Biochemist: The target is a bacterial PadR family transcriptional regulator.

Target sequence: MFDGGELKLVLLRLIREEARHGYDLIKAVETLTGGAYAPSPGVVYPTLTLLKDMGFVEEIDNPSSSRKLYQVTEEGIAHLEQQQELVGELIKRLESVAEARGRTDALPVRRAMNNLRTALIDKLTRGAKRETVLDIAALIDEAAQKIERL

Starting binder sequence: GMKEEIFELAEILYEEYKELGEELTYEDINYFLFELLEIVYEFDPDLADEVAFKMYLREAELKEEYEDNPEAYLEAVYEYFKEYVDELLS

Predicted structure:
Amino acid sequence: MFDGGELKLVLLRLIREEARHGYDLIKAVETLTGGAYAPSPGVVYPTLTLLKDMGFVEEIDNPSSSRKLYQVTEEGIAHLEQQQELVGELIKRLESVAEARGRTDALPVRRAMNNLRTALIDKLTRGAKRETVLDIAALIDEAAQKIERL
Amino acid sequence: GMKEEIFELAEILYEEYKELGEELTYEDINYFLFELLEIVYEFDPDLADEVAFKMYLREAELKEEYEDNPEAYLEAVYEYFKEYVDELLS
């Protein structure tokens, strides 16, 4: 999806908007592409290391949390401002690619699946009874059967 | 508990991706991993970040070992995901 220089700028832009953990950057890129693409951890974490080594981001440690939070530095902000037009073009390109590839092909289905997943997690984290679990399974089976007959 | 609930949801997701069979791509598997991590995130965002980092450390080896074999790569990603969740919750 990106070359290494492009991903670096996108991640730096996202970190400038708000300090983020590494996983939150994976989520943010997935959101930016409208669900068309989620970068793997093996793409995102080395890019963060590069940004840190270049002095554009820094880690913030919290004694009460094991998560590394990344925030932009003054040098990182200056770099983004210097590359402002390119960063803007990259963001627009990603949004256009998402619309051309992923959104128009399957967006309503992806949104429906995400809604279903959220509902399942919410129900199960509240300690669903056996009856509720069986009812959920039946609903999913029924939907699958109806989809097969379209 | 939390681990059992995560694994139940993850198994449903895994079976869904297995059904792609020969049409399964590495891009599908990257998204599968993202969805696994989203399941974890809903229970414990810190755990999701820790699991994602451990998966990163393994990713290059798995891609090389299972080059040209997406179905085996899918299984490996799922098994390591479960191992790391189990380790971090124990």

Structural biologist: All the structures and binding outcomes here are computed, not measured.

Biochemist: The first candidate makes F34→E and E50→D in the binder. What do the original residues touch?

Structural biologist: F34, on helix 2, rests against the target's I26, K27, E30 and A38, and E50, on helix 3, hydrogen-bonds to its S66. The candidate badly underperforms in silico, with no reliable bound pose. Replacing a greasy ring with an acid near the target's acidic E30 is a plausible cause, though E50→D may contribute.

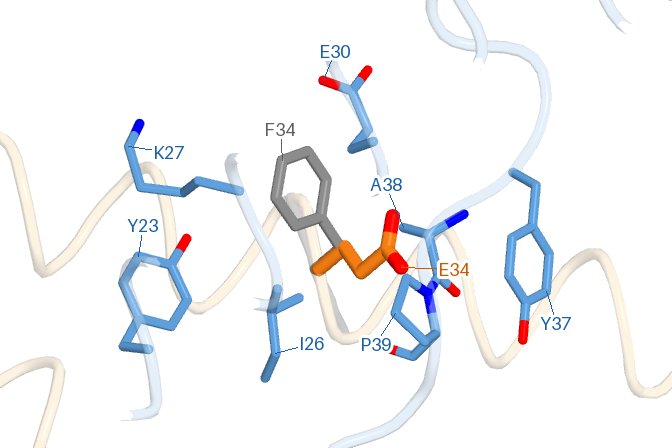
F34→E overlaid on the earlier pose near target I26, K27, E30 and A38, with the old side chain gray, the new one orange and target residues blue. Throughout, dashed lines are the polar contacts of just the one model drawn; the text goes by what most predictions agree on, which may be fewer bonds.

Biochemist: What about N30→Q, F34→N and Y41→E, all on helix 2?

Structural biologist: Besides F34, these replace N30, which grazes the target's A38 and S40, and Y41, which lies against its Y23 and K27. By the model, this candidate is far less likely to bind, and its placement is uncertain. Losing two aromatic rings probably removes too much packing surface.

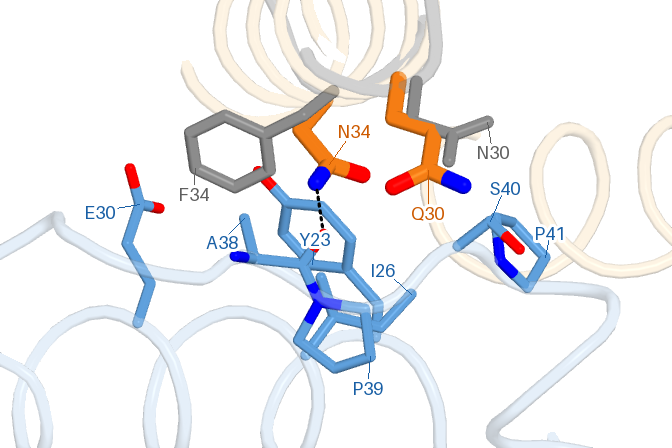
F34→N and N30→Q near target I26, E30, A38 and S40.

Biochemist: And Y56→W alone?

Structural biologist: Y56, on helix 3, covers the target's P41, G42, Y45 and P46. The modelled interface deteriorates sharply, leaving no trustworthy pose. Tryptophan's double ring may simply be too large for that spot.

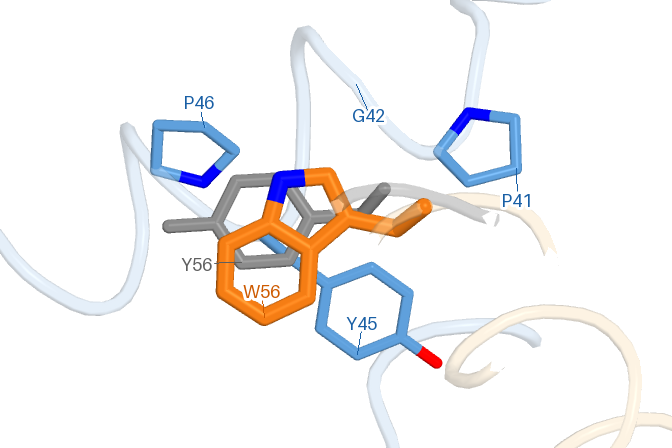
Y56→W beside target P41, G42, Y45 and P46.

Biochemist: Suppose Y56→L comes with E5→V and E27→V.

Structural biologist: Y56 has those same four partners. E5, on helix 1, only brushes the target's L124 and T125, and E27, on helix 2, has no lasting contact. This one falls far below the starting design in silico, without a dependable pose. Branched leucine might fit poorly there, but the valines could also be responsible.

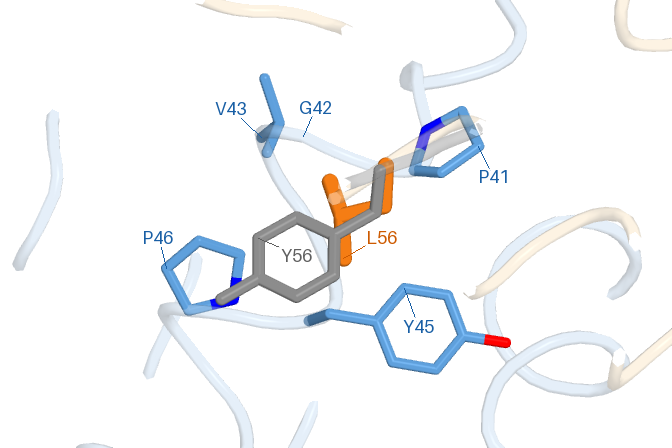
Y56→L overlaid on the earlier pose near target P41, G42, Y45 and P46.

Biochemist: How do F34→H, D46→L and E50→Y fare?

Structural biologist: Originally, F34 packs around the target's I26, D46 on helix 3 forms a salt bridge with its R67, and E50 bonds to its S66. Binding becomes much less likely, by the model, which finds no convincing arrangement. A smaller, more polar ring and the loss of two acids could each cost something.

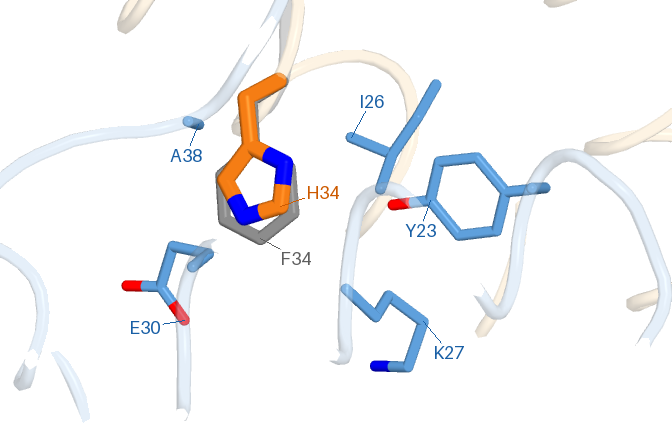
F34→H overlaid on the earlier pose near target I26, K27, E30 and A38.

Biochemist: What does L37→G do?

Structural biologist: L37, on helix 2, leans on the target's Y23. With glycine, the modelled interface improves, and this becomes the reference, the design later edits build on. G37 scarcely meets Y23, but the binder's F34 backbone now hydrogen-bonds to that tyrosine and its A48 packs against it. The binder's D49 also gains a bond to the target's G22 backbone. Glycine usually destabilizes helices, but here it seems to make room for Y23 to settle between helices 2 and 3.

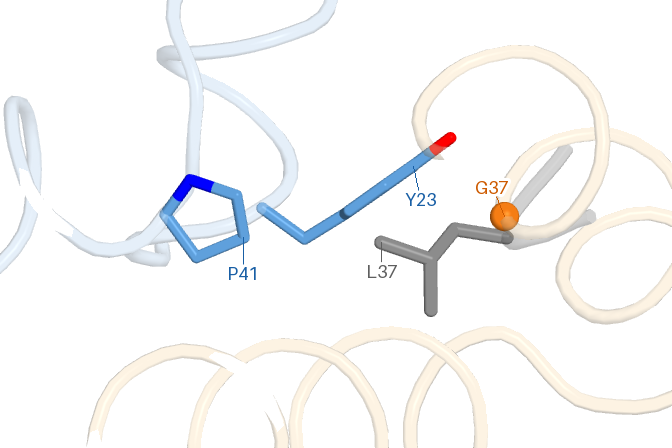
L37→G near target Y23 and P41.

Biochemist: Next come E5→A, Y17→W and D49→E.

Structural biologist: On helix 1, E5 skims the target's L124 and T125, while Y17 has no consistent partner. D49, on helix 3, touches the target's H21 and hydrogen-bonds to its Y45 and the backbone of G22 and Y23. The candidate outperforms the reference in silico, so all three edits carry forward. E49 keeps the bonds to Y23 and Y45 and packs against G22 and R67, while A5 and W17 show no new contacts. The binder's Y41 gains a hydrogen bond to the target's D24, though F34 loses its bond to Y23. Glutamate's longer reach may help, but its share cannot be isolated.

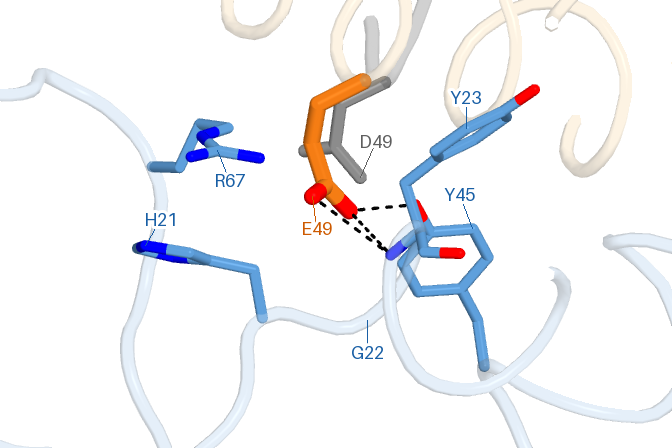
D49→E among target H21, G22, Y23, Y45 and R67.

Biochemist: Now take Y31→F, P45→R and D46→E.

Structural biologist: Y31, on helix 2, hydrogen-bonds to the target's E30 and G35 backbone and packs against its Y37 and A38. On helix 3, P45 grazes the target's R67, and D46 engages its S65 and R67. The modelled interface is essentially unchanged in quality, so the reference stays. F31 loses the hydrogen bonds but still packs along target residues 35 to 38. R45 finds no regular partner, and E46 keeps S65 but loses the salt bridge. Those lost bonds may be dispensable, or offset by gains such as the returning F34 backbone bond to Y23.

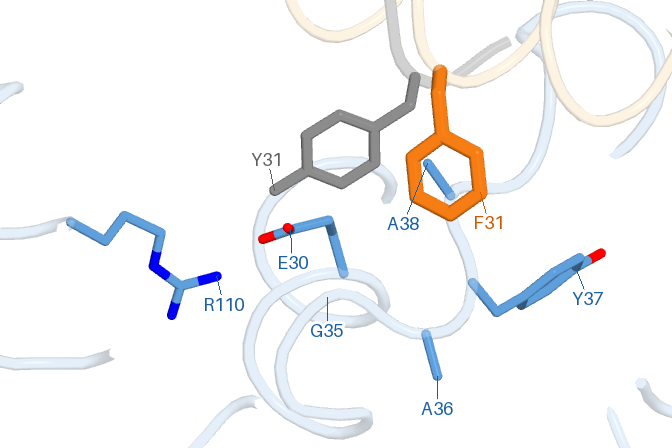
Y31→F near target E30, G35, A36, Y37 and A38.

Biochemist: What happens with Y41→W, D46→F and E59→L?

Structural biologist: All three old residues hydrogen-bond to the target: Y41 to D24, D46 to S65, and E59, on helix 3, to S40 and the G42 backbone. D46 also pairs with R67. This candidate is less likely to bind than the reference, by the model. W41 still packs on the target's Y23 and K27, F46 on S64 and S65, and L59 on P41, but all those polar links are gone. Nonpolar contact apparently fails to replace them.

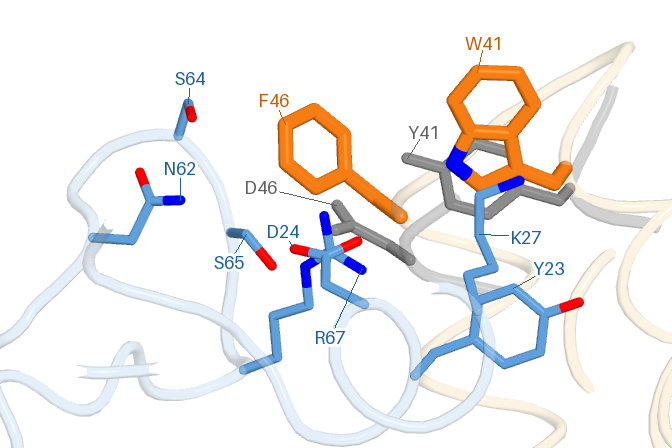
D46→F and Y41→W near target Y23, D24, K27, S65 and R67.

Biochemist: And E49→F by itself?

Structural biologist: E49 sits among the target's G22, Y23, Y45 and R67, hydrogen-bonding to Y45 and the Y23 backbone. The candidate underperforms by a wide margin in silico and has no credible pose. Aspartate and glutamate both accept hydrogen bonds here, whereas phenylalanine cannot, and its bulk probably crowds the site.

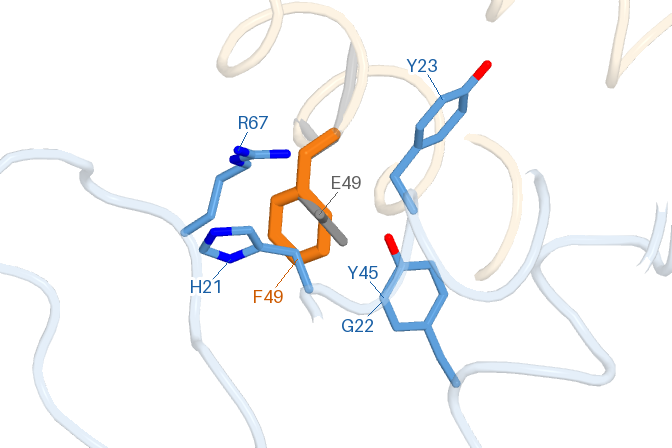
E49→F overlaid on the earlier pose near target G22, Y23, Y45 and R67.

Biochemist: Consider F34→I, A52→K and F53→L.

Structural biologist: F34 occupies its patch around the target's I26. On helix 3, A52 touches the target's Y23 and P41, and F53 its Y45. The modelled interface deteriorates severely, with no well-defined placement. Lysine may not fit where alanine sits, and the aliphatic replacements lack flat aromatic faces, but these effects cannot be separated.

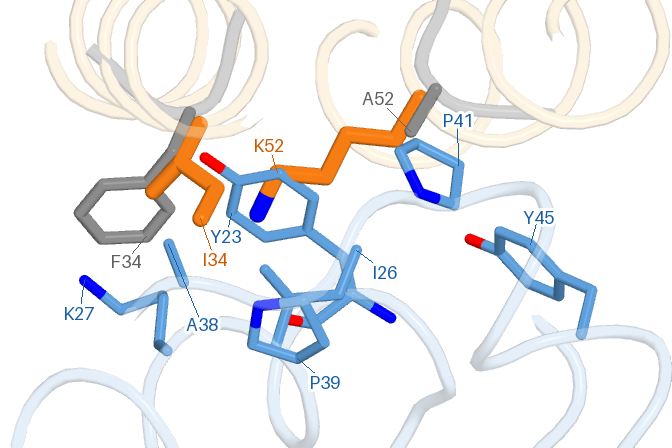
F34→I and A52→K overlaid on the earlier pose near target Y23, I26, P41 and Y45.

Biochemist: What of F43→K with E59→S?

Structural biologist: F43, on helix 2, contacts the target's I121, and E59 bonds to its S40 and G42. The model rates this pair far less likely to bind and cannot place it reliably. Lysine puts a charge against a hydrophobic residue, and serine is probably too short to keep glutamate's bonds.

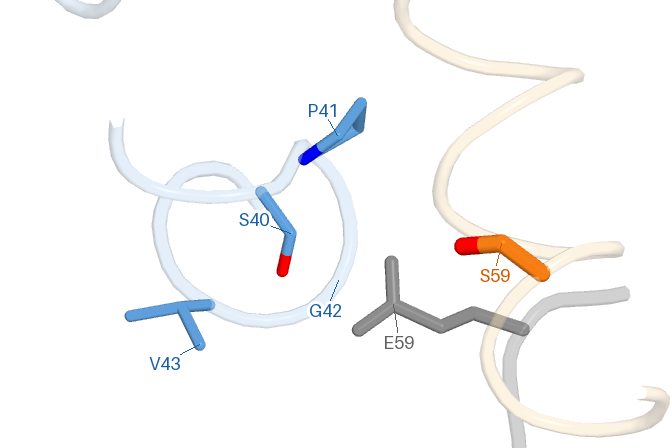
E59→S overlaid on the earlier pose near target S40, P41, G42 and V43.

Biochemist: How about L9→Y, E35→D and Y41→W?

Structural biologist: L9, on helix 1, nestles against the target's L120, I121 and L124. E35, on helix 2, forms a salt bridge with its R117, and Y41 contacts its Y23, D24 and K27. In silico, the candidate underperforms heavily. D35 keeps the salt bridge, but Y9 touches only R117 and I121, and W41 only Y23. The binder's Y31 also loses the target's E30 and G35. The larger rings may disturb the fit at several places.

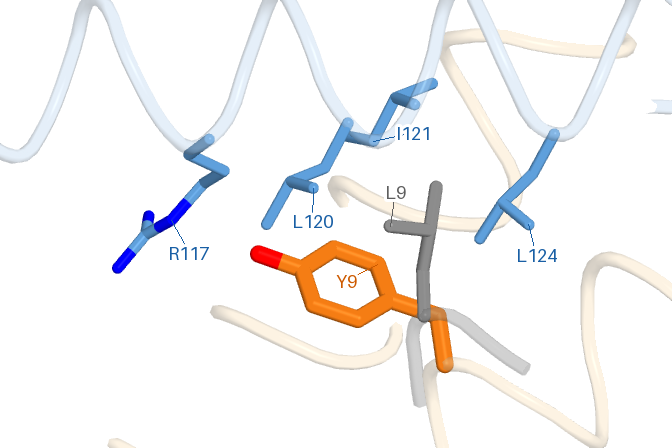
L9→Y near target R117, L120, I121 and L124.

Biochemist: Then F53→Y with Y56→S?

Structural biologist: Both lie on helix 3, F53 against the target's Y45, and Y56 over its P41, G42, Y45 and P46. This candidate is more likely to bind, by the model, and becomes the reference with both edits. Y53 stays on Y45, S56 touches just P41 and Y45, and the binder's A52 regains contact with Y45. A small residue at 56 may let the helix sit closer, which fits the tryptophan and leucine results, although the new hydroxyl at 53 could also matter.

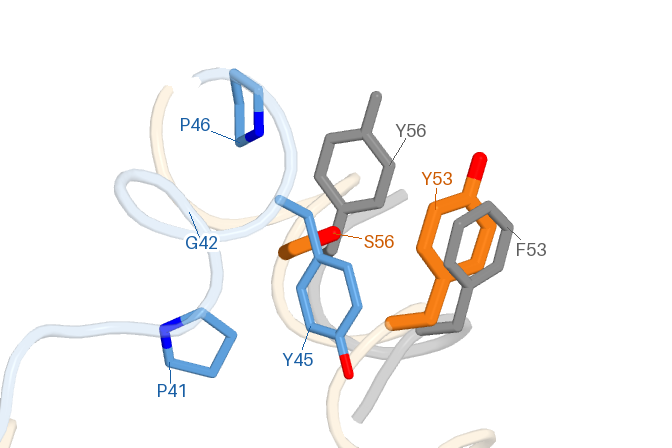
Y56→S and F53→Y near target P41, G42, Y45 and P46.

Biochemist: What follows from W17→F, F34→Q and Y41→W?

Structural biologist: In this reference, W17 rests on the target's R110, F34 still covers the I26 patch, and Y41 retains Y23, D24 and K27. The modelled interface deteriorates greatly, and no dependable pose emerges. Polar glutamine probably replaces F34's packing poorly, but the other edits may add to the loss.

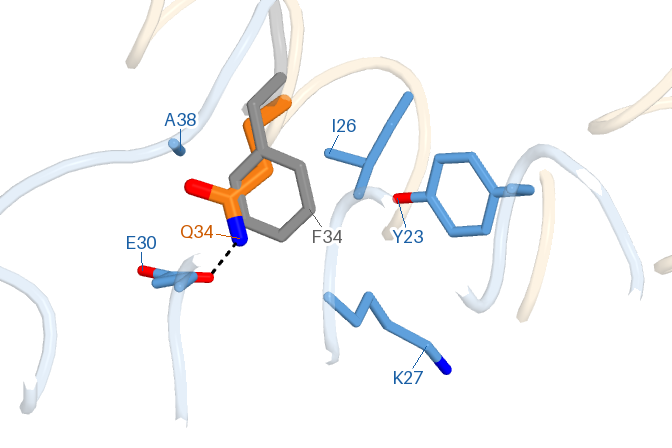
F34→Q near target I26, K27, E30 and A38.

Biochemist: And Y26→E?

Structural biologist: Y26, on helix 2, has no persistent contact with the target. The candidate performs about level with the reference in silico and is not kept. E26 makes no steady contact either, which probably explains the indifference.

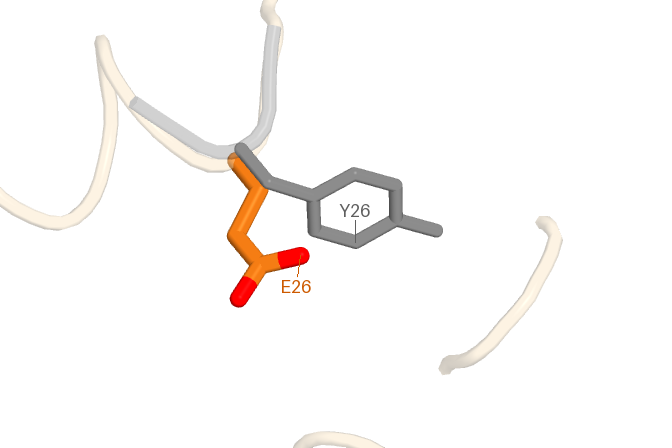
Y26→E, with no target residue close enough to be drawn.

Biochemist: Which design comes out best overall?

Structural biologist: The one carrying E5→A, Y17→W, L37→G, D49→E, F53→Y and Y56→S. By the model, it is far more likely to bind than the starting design, and its interface is predicted with confidence.

Final binder sequence: GMKEAIFELAEILYEEWKELGEELTYEDINYFLFELGEIVYEFDPDLAEEVAYKMSLREAELKEEYEDNPEAYLEAVYEYFKEYVDELLS

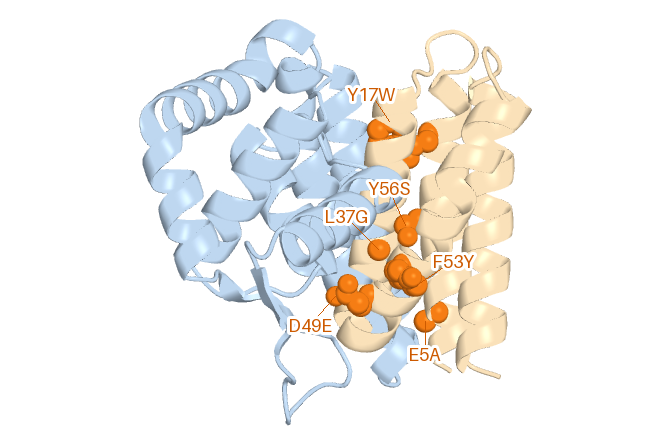
The whole final complex, with the target pale blue, the binder pale orange and side chains that differ from the start as orange spheres.

Biochemist: So what does this target want from a binder?

Structural biologist: The predictions favor room for the target's Y23 and Y45, bordered by aromatic rings and well-placed acids. On the binder, that means glycine at 37, alanine at 52, an aromatic at 53 and, with Y53, serine at 56. They favor glutamate or aspartate at 49 to bond with the target's Y45 and Y23 backbone. Binder E38 pairs with the target's K27, D46 with R67, and E59 with S40 and G42.

Phenylalanine at binder position 34 and tyrosine at 41 look worth keeping, since every candidate replacing either underperforms in silico, though always with other edits present. Hydrophobic L9 and F43 cover the target's I121, while position 26 tolerates glutamate. The clearest things to avoid, by the model, are phenylalanine at 49 and tryptophan at 56, followed by exchanging the interface's polar bonds for hydrophobic bulk.